# Refining a helical minibinder against a bacterial SnoaL-like protein

The starting design is a 79-residue minibinder that lays two helices against its target, a bacterial SnoaL-like domain-containing protein. Structures and outcomes here are computed, not measured, so every statement about binding is a prediction from a modeled interface.

Target sequence: MTPFDDPQAELAWMFLQSLCEGGDLDEGFALLSNDFTYWSIVTRTELDKKTFRRAVERRKQVFEVNIELIRCVNEGETVVVEGHCDGVSADRTRYDSPFVCIFETRDGMIISLREYSDTQSLAEVYPVACATPGRC

Starting design: NKEEKKLKKQFKSSIRLLEALVFRARNTPKGDEEHIEIKKIIKRRMKKLKKLYKKLKDKDSKDKKQFKEIKKAVAEVLQ

Predicted starting complex, target first:
Amino acid sequence: MTPFDDPQAELAWMFLQSLCEGGDLDEGFALLSNDFTYWSIVTRTELDKKTFRRAVERRKQVFEVNIELIRCVNEGETVVVEGHCDGVSADRTRYDSPFVCIFETRDGMIISLREYSDTQSLAEVYPVACATPGRC
Amino acid sequence: NKEEKKLKKQFKSSIRLLEALVFRARNTPKGDEEHIEIKKIIKRRMKKLKKLYKKLKDKDSKDKKQFKEIKKAVAEVLQ
């Protein structure tokens, strides 16, 4: 199933594209509910909408990414997006990771995102994202 | 050609995005700061859509209808 066959899947994909190179964060974040939450396997912590946006902005200062869709499956208000993400940092270190994003939707908005990706690949280009707070 | 196919894809994506934003605006109280912000985003995306539409050489009847309909919906939300 592609995002174009289902409105909720398309909503999820449009949001993911907004986080990528050339994406407009204002447009993407307008698709999120006010009580939106983000969770990532990388940090294993839950972020609110404001904190998540700042994390995306910081990541974009380090490297930009592009994504390709592998498949999308949805059931009811849950959308699962499998894709592949790649990017290159300013020092030419390459990020290359498959990912799975699980979205919950409600009333035409995204209310949560859980992201699963390769933490080792990310640590090579953006070690701050993989660091445990208070540990060095 | 590859450029025209890319432009058509961008046009269709912009239509879908504007539809989502218009829906959000219609379901957000007009007095809310969020509604004001959504309208700003809609205005900006509508400008991009108009540029894409102008660049498209191979507009079929479906493209023309979609553009006309979203332009009307945007105008209603922004008034």

On the binder's first helix, R16 forms a salt bridge with target E10, and L17 rests against target M14, E27 and L31. Binder R24 hydrogen-bonds to the backbone of target A30 and L32 and lies against M109, close to the target's likewise positive K49.

On the second helix, binder E34 hydrogen-bonds to target N34, and I41 sits against target D26 and E27. Three basic binder residues form salt bridges with the target's acids: R44 with D24 and D26, R45 with E27, and K48 with D24.

Each trial makes replacements in the template, the best design so far, and is compared with it.

## R16K, L17F and E34R

What happens when R16K, L17F and E34R are made together? The variant is predicted to bind much worse. The model cannot place it reliably, so its new contacts are unknown. Phenylalanine may crowd the space beside target M14, and arginine at binder position 34 reverses a charge, but no single replacement can be blamed.

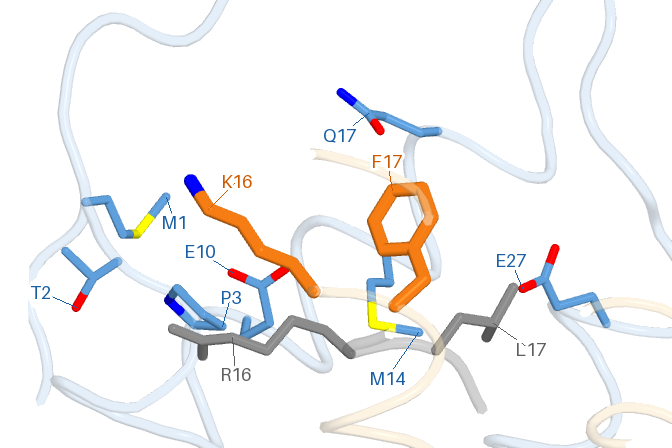
L17F and R16K near target E10, M14 and E27, with old side chains in gray, new ones in orange and target residues in blue. The close-ups each come from a single predicted structure, whose polar contacts are dashed; a bond that most other predictions lack is treated as absent in the text.

## R16K

How does R16K fare alone? Predicted binding is stronger, and this becomes the template. Lysine still lies against target E10, though without arginine's salt bridge, while binder F23 gains contact with target G108. The smaller side chain may let the helix settle more comfortably, but the contacts only partly explain the gain.

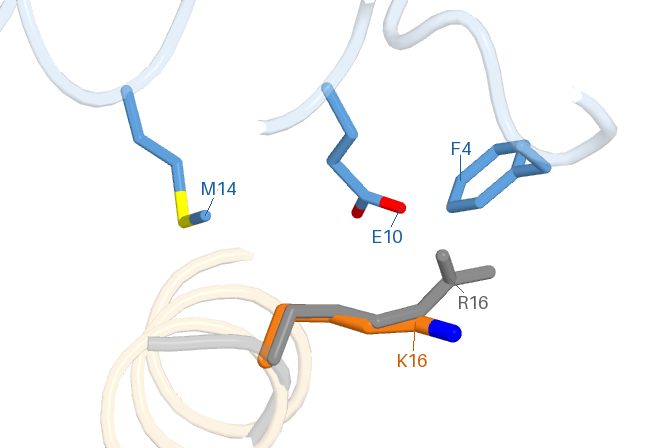
R16K beside target F4, E10 and M14.

## T28Y

What does T28Y do in the loop between the helices? Predicted binding is about the same, so the template stays. Threonine has no lasting contact with the target, whereas tyrosine reaches far enough to hydrogen-bond to target N34. An exposed hydrogen bond competes with water, which may be why it adds so little.

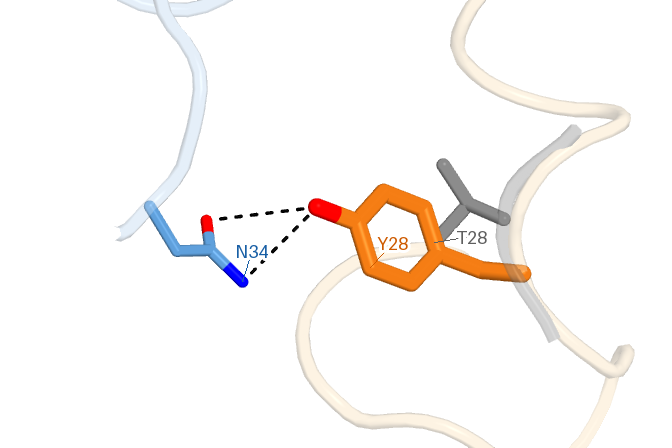
T28Y with target N34.

## L17Q, F23L and E34K

How does the binder respond to L17Q, F23L and E34K? Predicted binding is far weaker. The binder shifts: its glutamine keeps contact with target M14 and hydrogen-bonds to target Q17, but loses E27. Binder L23 meets target P7 instead of D107 and G108, and binder K34 trades target N34 for the L32 backbone and M109, close to the positive K49. Binder R24 loses its backbone hydrogen bonds, and the new contacts apparently fail to compensate.

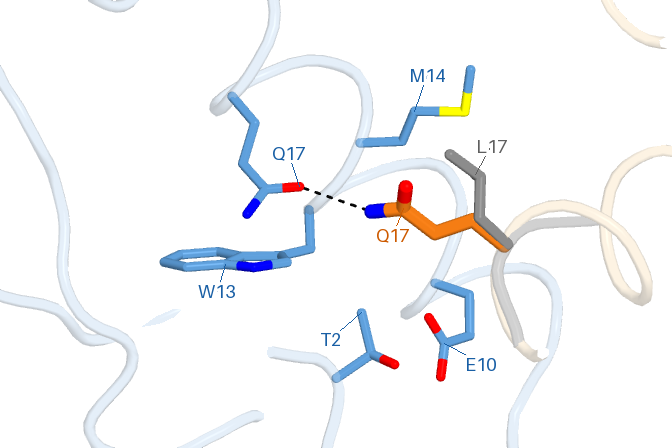
L17Q near target E10, W13, M14 and Q17, with the old binder laid onto the new pose.

## L17A

What follows from L17A on its own? The design is predicted to bind much worse. Alanine still touches target M14 but no longer reaches E27. The binder slides, and its K16 leaves target E10 to pair with D5. Leucine's nonpolar bulk seems to hold the first helix in register.

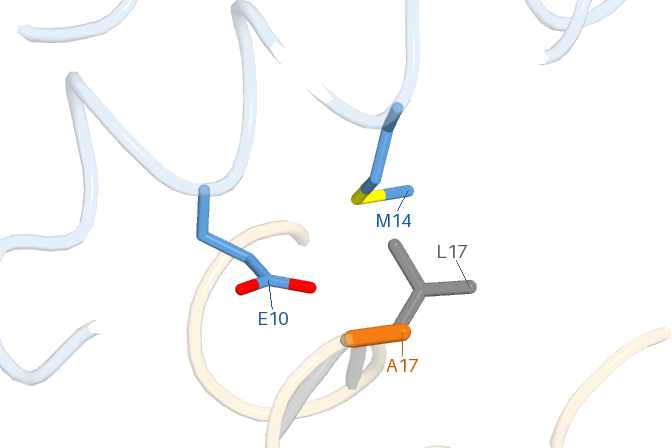
L17A with target E10 and M14, the old binder laid onto the new pose.

## F23M, R24Y and K48V

What about F23M, R24Y and K48V? Together they give far weaker predicted binding and no dependable pose. Methionine replaces the ring lying on target D107 and G108, tyrosine replaces the arginine bonded to the target backbone, and valine cannot form a salt bridge with target D24. Their separate effects are unknown.

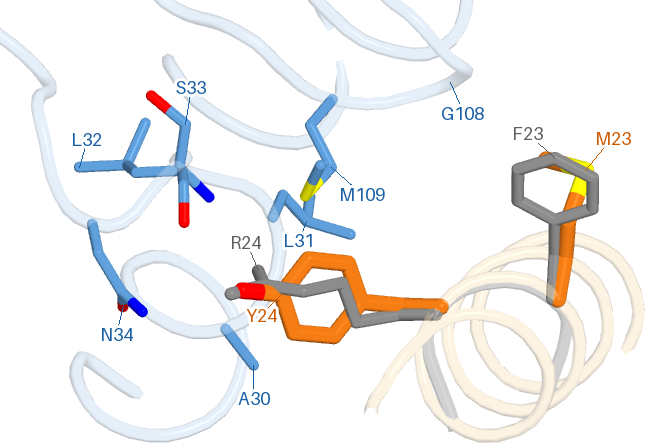
R24Y and F23M near target A30, L32, G108 and M109, with the variant laid onto the earlier design's pose.

## I41S

How does I41S affect the design? It is predicted to bind far worse. Isoleucine covers target D26 and E27, while serine touches only E27. Binder E34 gains a salt bridge with target K49, but binder E37 comes close to target D26, another acid. Lost packing and charge repulsion may both contribute, a reminder that even acidic side chains offer carbon atoms to pack against.

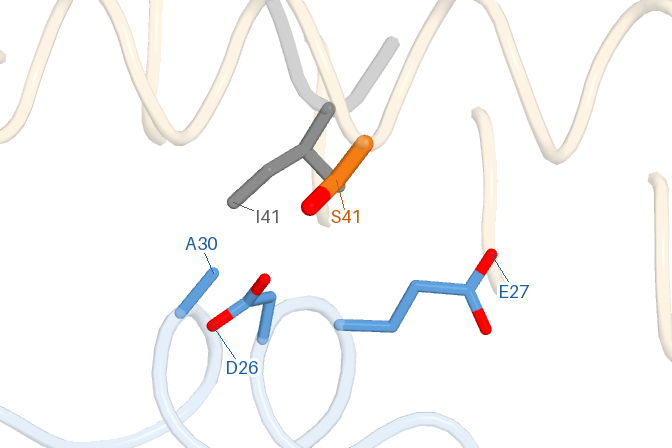
I41S beside target D26, E27 and A30.

## L17W, R24Y, E34H and K48R

What comes of L17W, R24Y, E34H and K48R? Predicted binding is much weaker, and the binder's position becomes uncertain. K48R keeps the charge facing target D24, but tryptophan may be too large beside target M14, and the other replacements put rings where flexible side chains made hydrogen bonds. The trial cannot separate these effects.

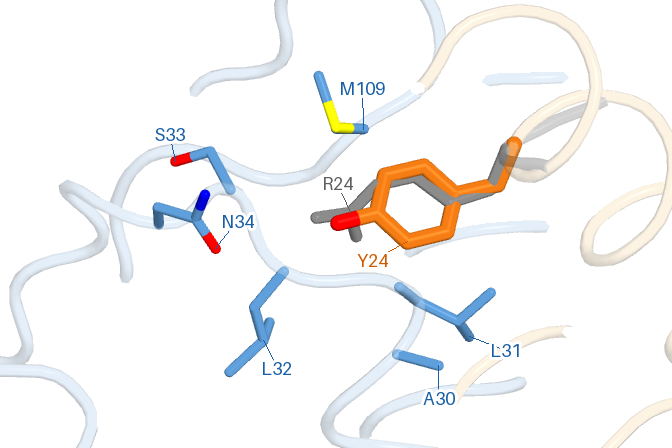
R24Y near target A30, L32, N34 and M109, with the variant laid onto the earlier design's pose.

## R45A

What is the effect of R45A? The variant is predicted to bind worse. Arginine's salt bridge with target E27 gives way to a glancing contact, and binder L17 loses touch with target M14. Binder K48 picks up a salt bridge with E27, which may soften the loss.

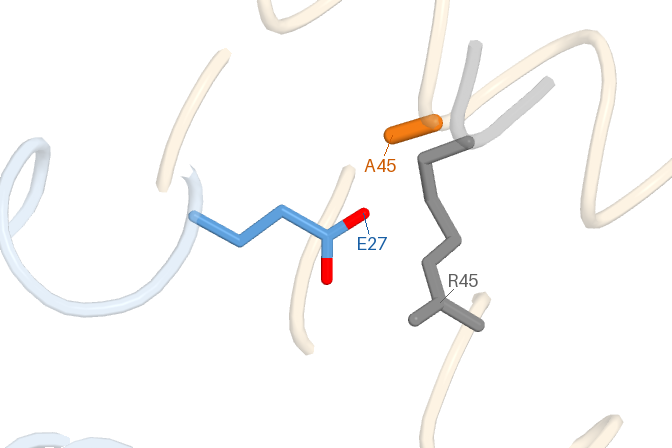
R45A with target E27.

## F23H, R24A, E34Y and R45Y

How do F23H, R24A, E34Y and R45Y work together? The result is predicted to bind much worse, with no trustworthy placement. Tyrosine at binder position 45 removes the charge paired with target E27, while the others alter side chains facing target G108, A30 and N34. Any of them could contribute.

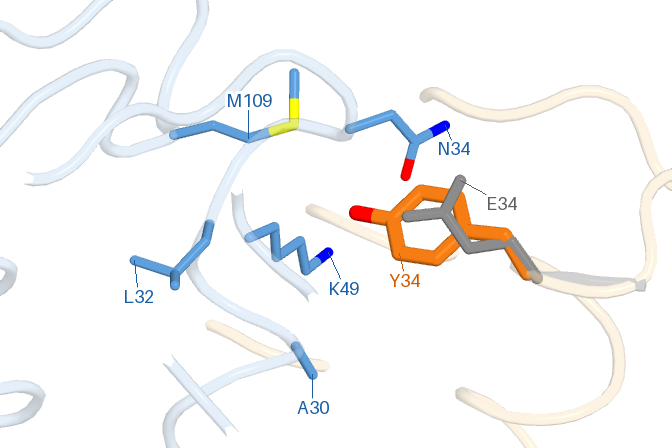
E34Y near target L32, N34, K49 and M109, with the variant laid onto the earlier design's pose.

## L21F, R24Y, E34N and K48V

Where do L21F, R24Y, E34N and K48V lead? They give far weaker predicted binding, and no clear pose emerges. Binder L21 only grazes target E27, A30 and L31, yet that need not mean there is room for a ring. R24Y recurs in several poorly placed variants, but always with other replacements, so it remains only a suspect.

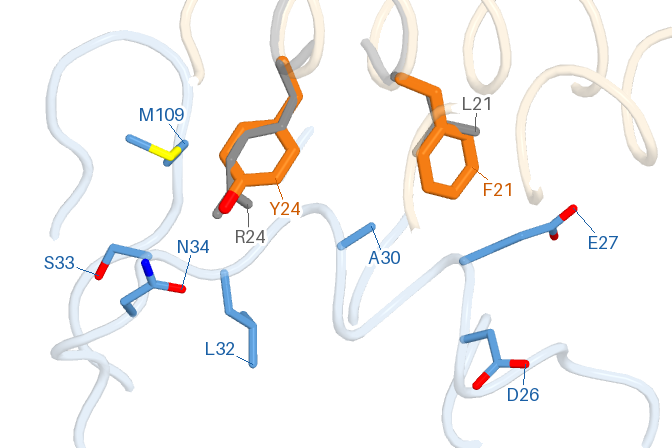
R24Y and L21F near target E27, A30, L32 and M109, with the variant laid onto the earlier design's pose.

## K16H, I41T and R44Y

What happens with K16H, I41T and R44Y? This variant is predicted to bind far worse and cannot be docked with confidence. It gives up positive charges facing target E10, D24 and D26, and shrinks the side chain covering D26 and E27. A poorer match to the acidic surface is a plausible cause.

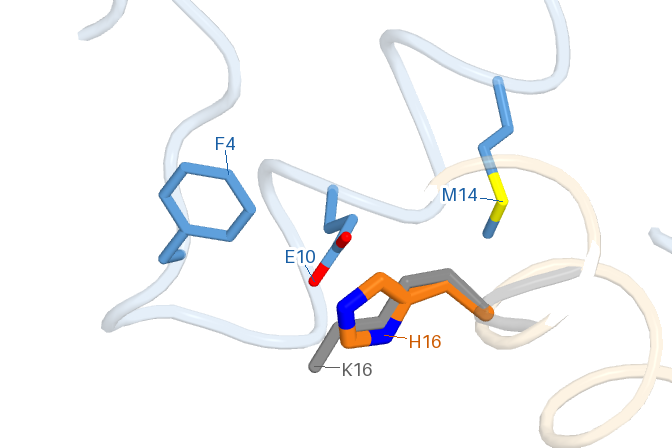
K16H near target F4, E10 and M14, with the variant laid onto the earlier design's pose.

## K16R, F23R, R45K and K51D

How does the set K16R, F23R, R45K and K51D compare? Predicted binding is weaker. Binder R16 regains the salt bridge with target E10, and K45 keeps the one with target E27. However, binder R23 loses phenylalanine's contact with target D107 and G108, and position 51 stays clear of the target. The result agrees with the earlier preference for lysine at binder position 16, without isolating it.

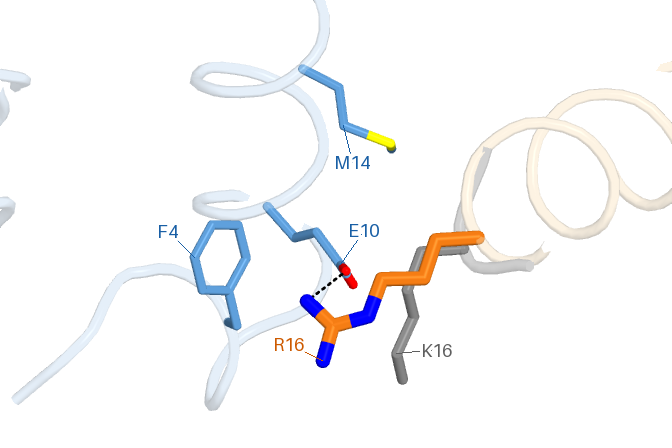
K16R beside target F4, E10 and M14.

## R45N

What does R45N do? It is predicted to bind much worse, leaving no reliable pose. Asparagine is polar, but too short and too neutral to reproduce arginine's salt bridge with target E27. As with alanine, lost charge is a likely cause, though the contacts do not explain why asparagine costs more.

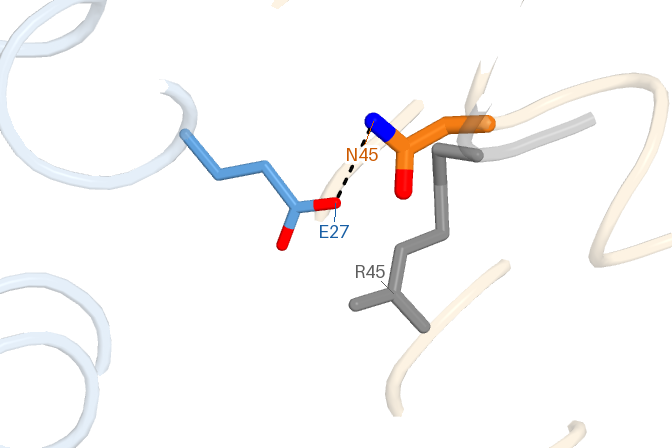
R45N with target E27.

## A20E

And A20E? Predicted binding is far weaker, and the model finds no convincing placement. Alanine only brushes target L11, M14 and L31. Glutamate would push a larger, charged group into that nonpolar patch, probably bringing both crowding and the cost of shedding water.

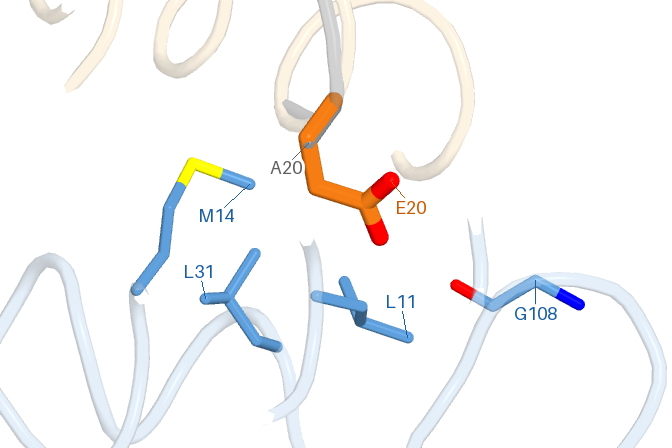
A20E near target L11, M14 and L31, with the variant laid onto the earlier design's pose.

## F23N, E33P and D58N

What do F23N, E33P and D58N bring? The variant is predicted to bind better and becomes the template. Where phenylalanine rested on target D107 and G108, binder N23 hydrogen-bonds to the D107 backbone, a natural partner for a small amide. Binder D32 takes over the hydrogen bond to target N34, while binder E34 pairs with target K49.

Binder positions 33 and 58 make no lasting target contact, though proline may steady the start of the second helix. The credit belongs to the set.

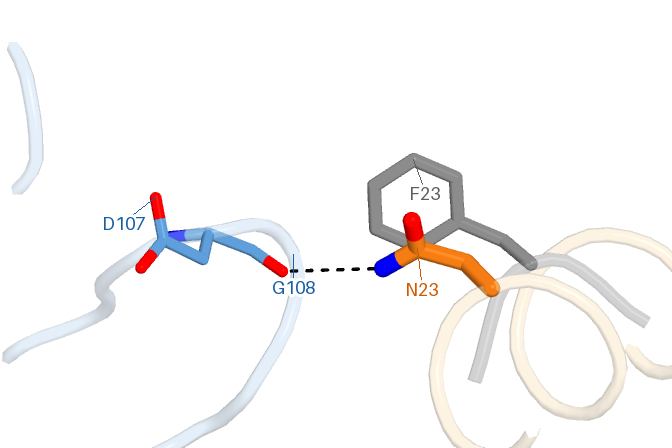
F23N with target D107 and G108.

## K16N, L17Q, D32S and I41H

How do K16N, L17Q, D32S and I41H fare? They are predicted to make binding much weaker, with the pose unresolved. The charge beside target E10 goes, the residue bonded to target N34 is shortened, and both binder L17 and I41 become polar. That fits the earlier sensitivity of those two packing positions without pinning down a cause.

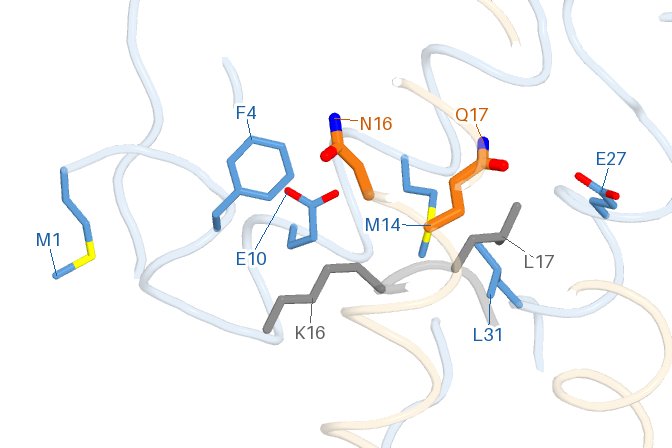
L17Q and K16N near target E10, M14, E27 and L31.

## K9S, F11L, R24A and L49T

What results from K9S, F11L, R24A and L49T? Predicted binding is stronger, and the template takes all four. Only binder position 24 steadily touches the target. Alanine keeps contact with target M109 and gives up arginine's hydrogen bonds to A30, L32 and N34, but also removes a positive charge near target K49.

Binder N23 and N27 gain hydrogen bonds to the backbone of target G108 and D107, respectively, while binder L17 loses target L31 and K48 loses target D24. The smaller side chain may let the helix approach that target loop. Still, R24A is never tried alone, and it also appears in an earlier set predicted to bind much worse.

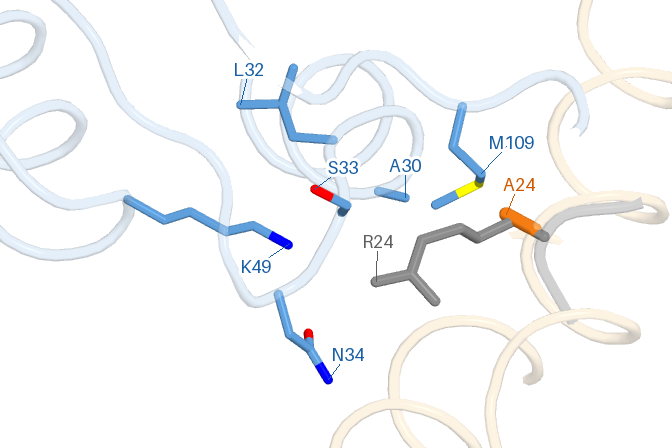
R24A near target A30, L32, N34, K49 and M109.

## I36L

What does I36L change? Predicted binding is essentially unchanged, and the template keeps isoleucine. Neither side chain has a steady contact with the target, so this conservative replacement appears to leave the interface alone.

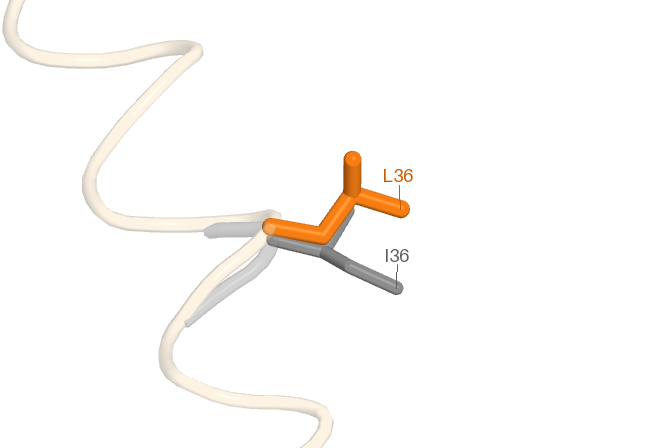
I36L, with no target residue close enough to be drawn.

## The resulting design

The best design overall carries R16K, then F23N, E33P and D58N, then K9S, F11L, R24A and L49T. It is predicted to bind far better than the start, and its interface is modeled with confidence.

Final design: NKEEKKLKSQLKSSIKLLEALVNAARNTPKGDPEHIEIKKIIKRRMKKTKKLYKKLKNKDSKDKKQFKEIKKAVAEVLQ

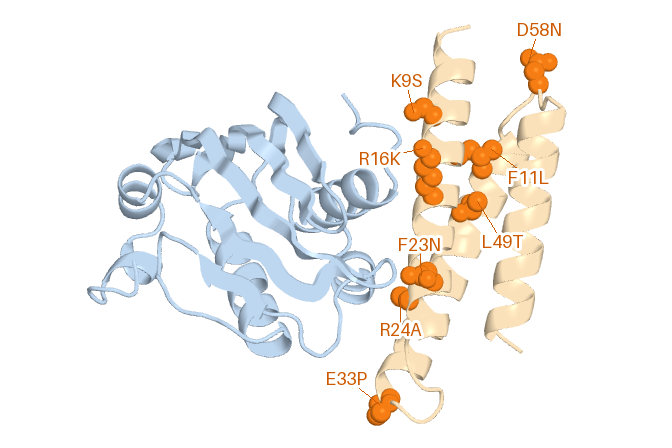
The whole final complex, with the target in pale blue, the binder in pale orange and side chains that differ from the start as orange spheres.

## What this target wants from a binder

The predictions favor nonpolar packing flanked by matched charges. Binder L17 lies on target M14 and E27, L21 on target L31, and I41 on target D26 and E27. Medium-sized aliphatic side chains suit positions 17 and 41, where shrinking either one is predicted to weaken binding greatly.

The target's acids call for long, positive partners: binder R45 for E27, R44 for D26 and K16 for E10. Single replacements support arginine at position 45 and lysine over arginine at position 16, which does form a salt bridge in the final model.

Near the turn between the helices, the predictions favor binder N23 and N27 bonding to the backbone of the target's D107–G108 loop, and a small A24 against target M109. Acidic binder residues complete the site, D32 meeting target N34 and E34 meeting target K49. These preferences rest on combined replacements and modeled contacts, so they are less certain.

The predictions argue against placing a bulky acid at binder position 20, removing the charge at 45, trimming 17 or 41, or rewriting several of the main packing and charged positions at once. An extra hydrogen bond or salt bridge does not by itself ensure stronger predicted binding.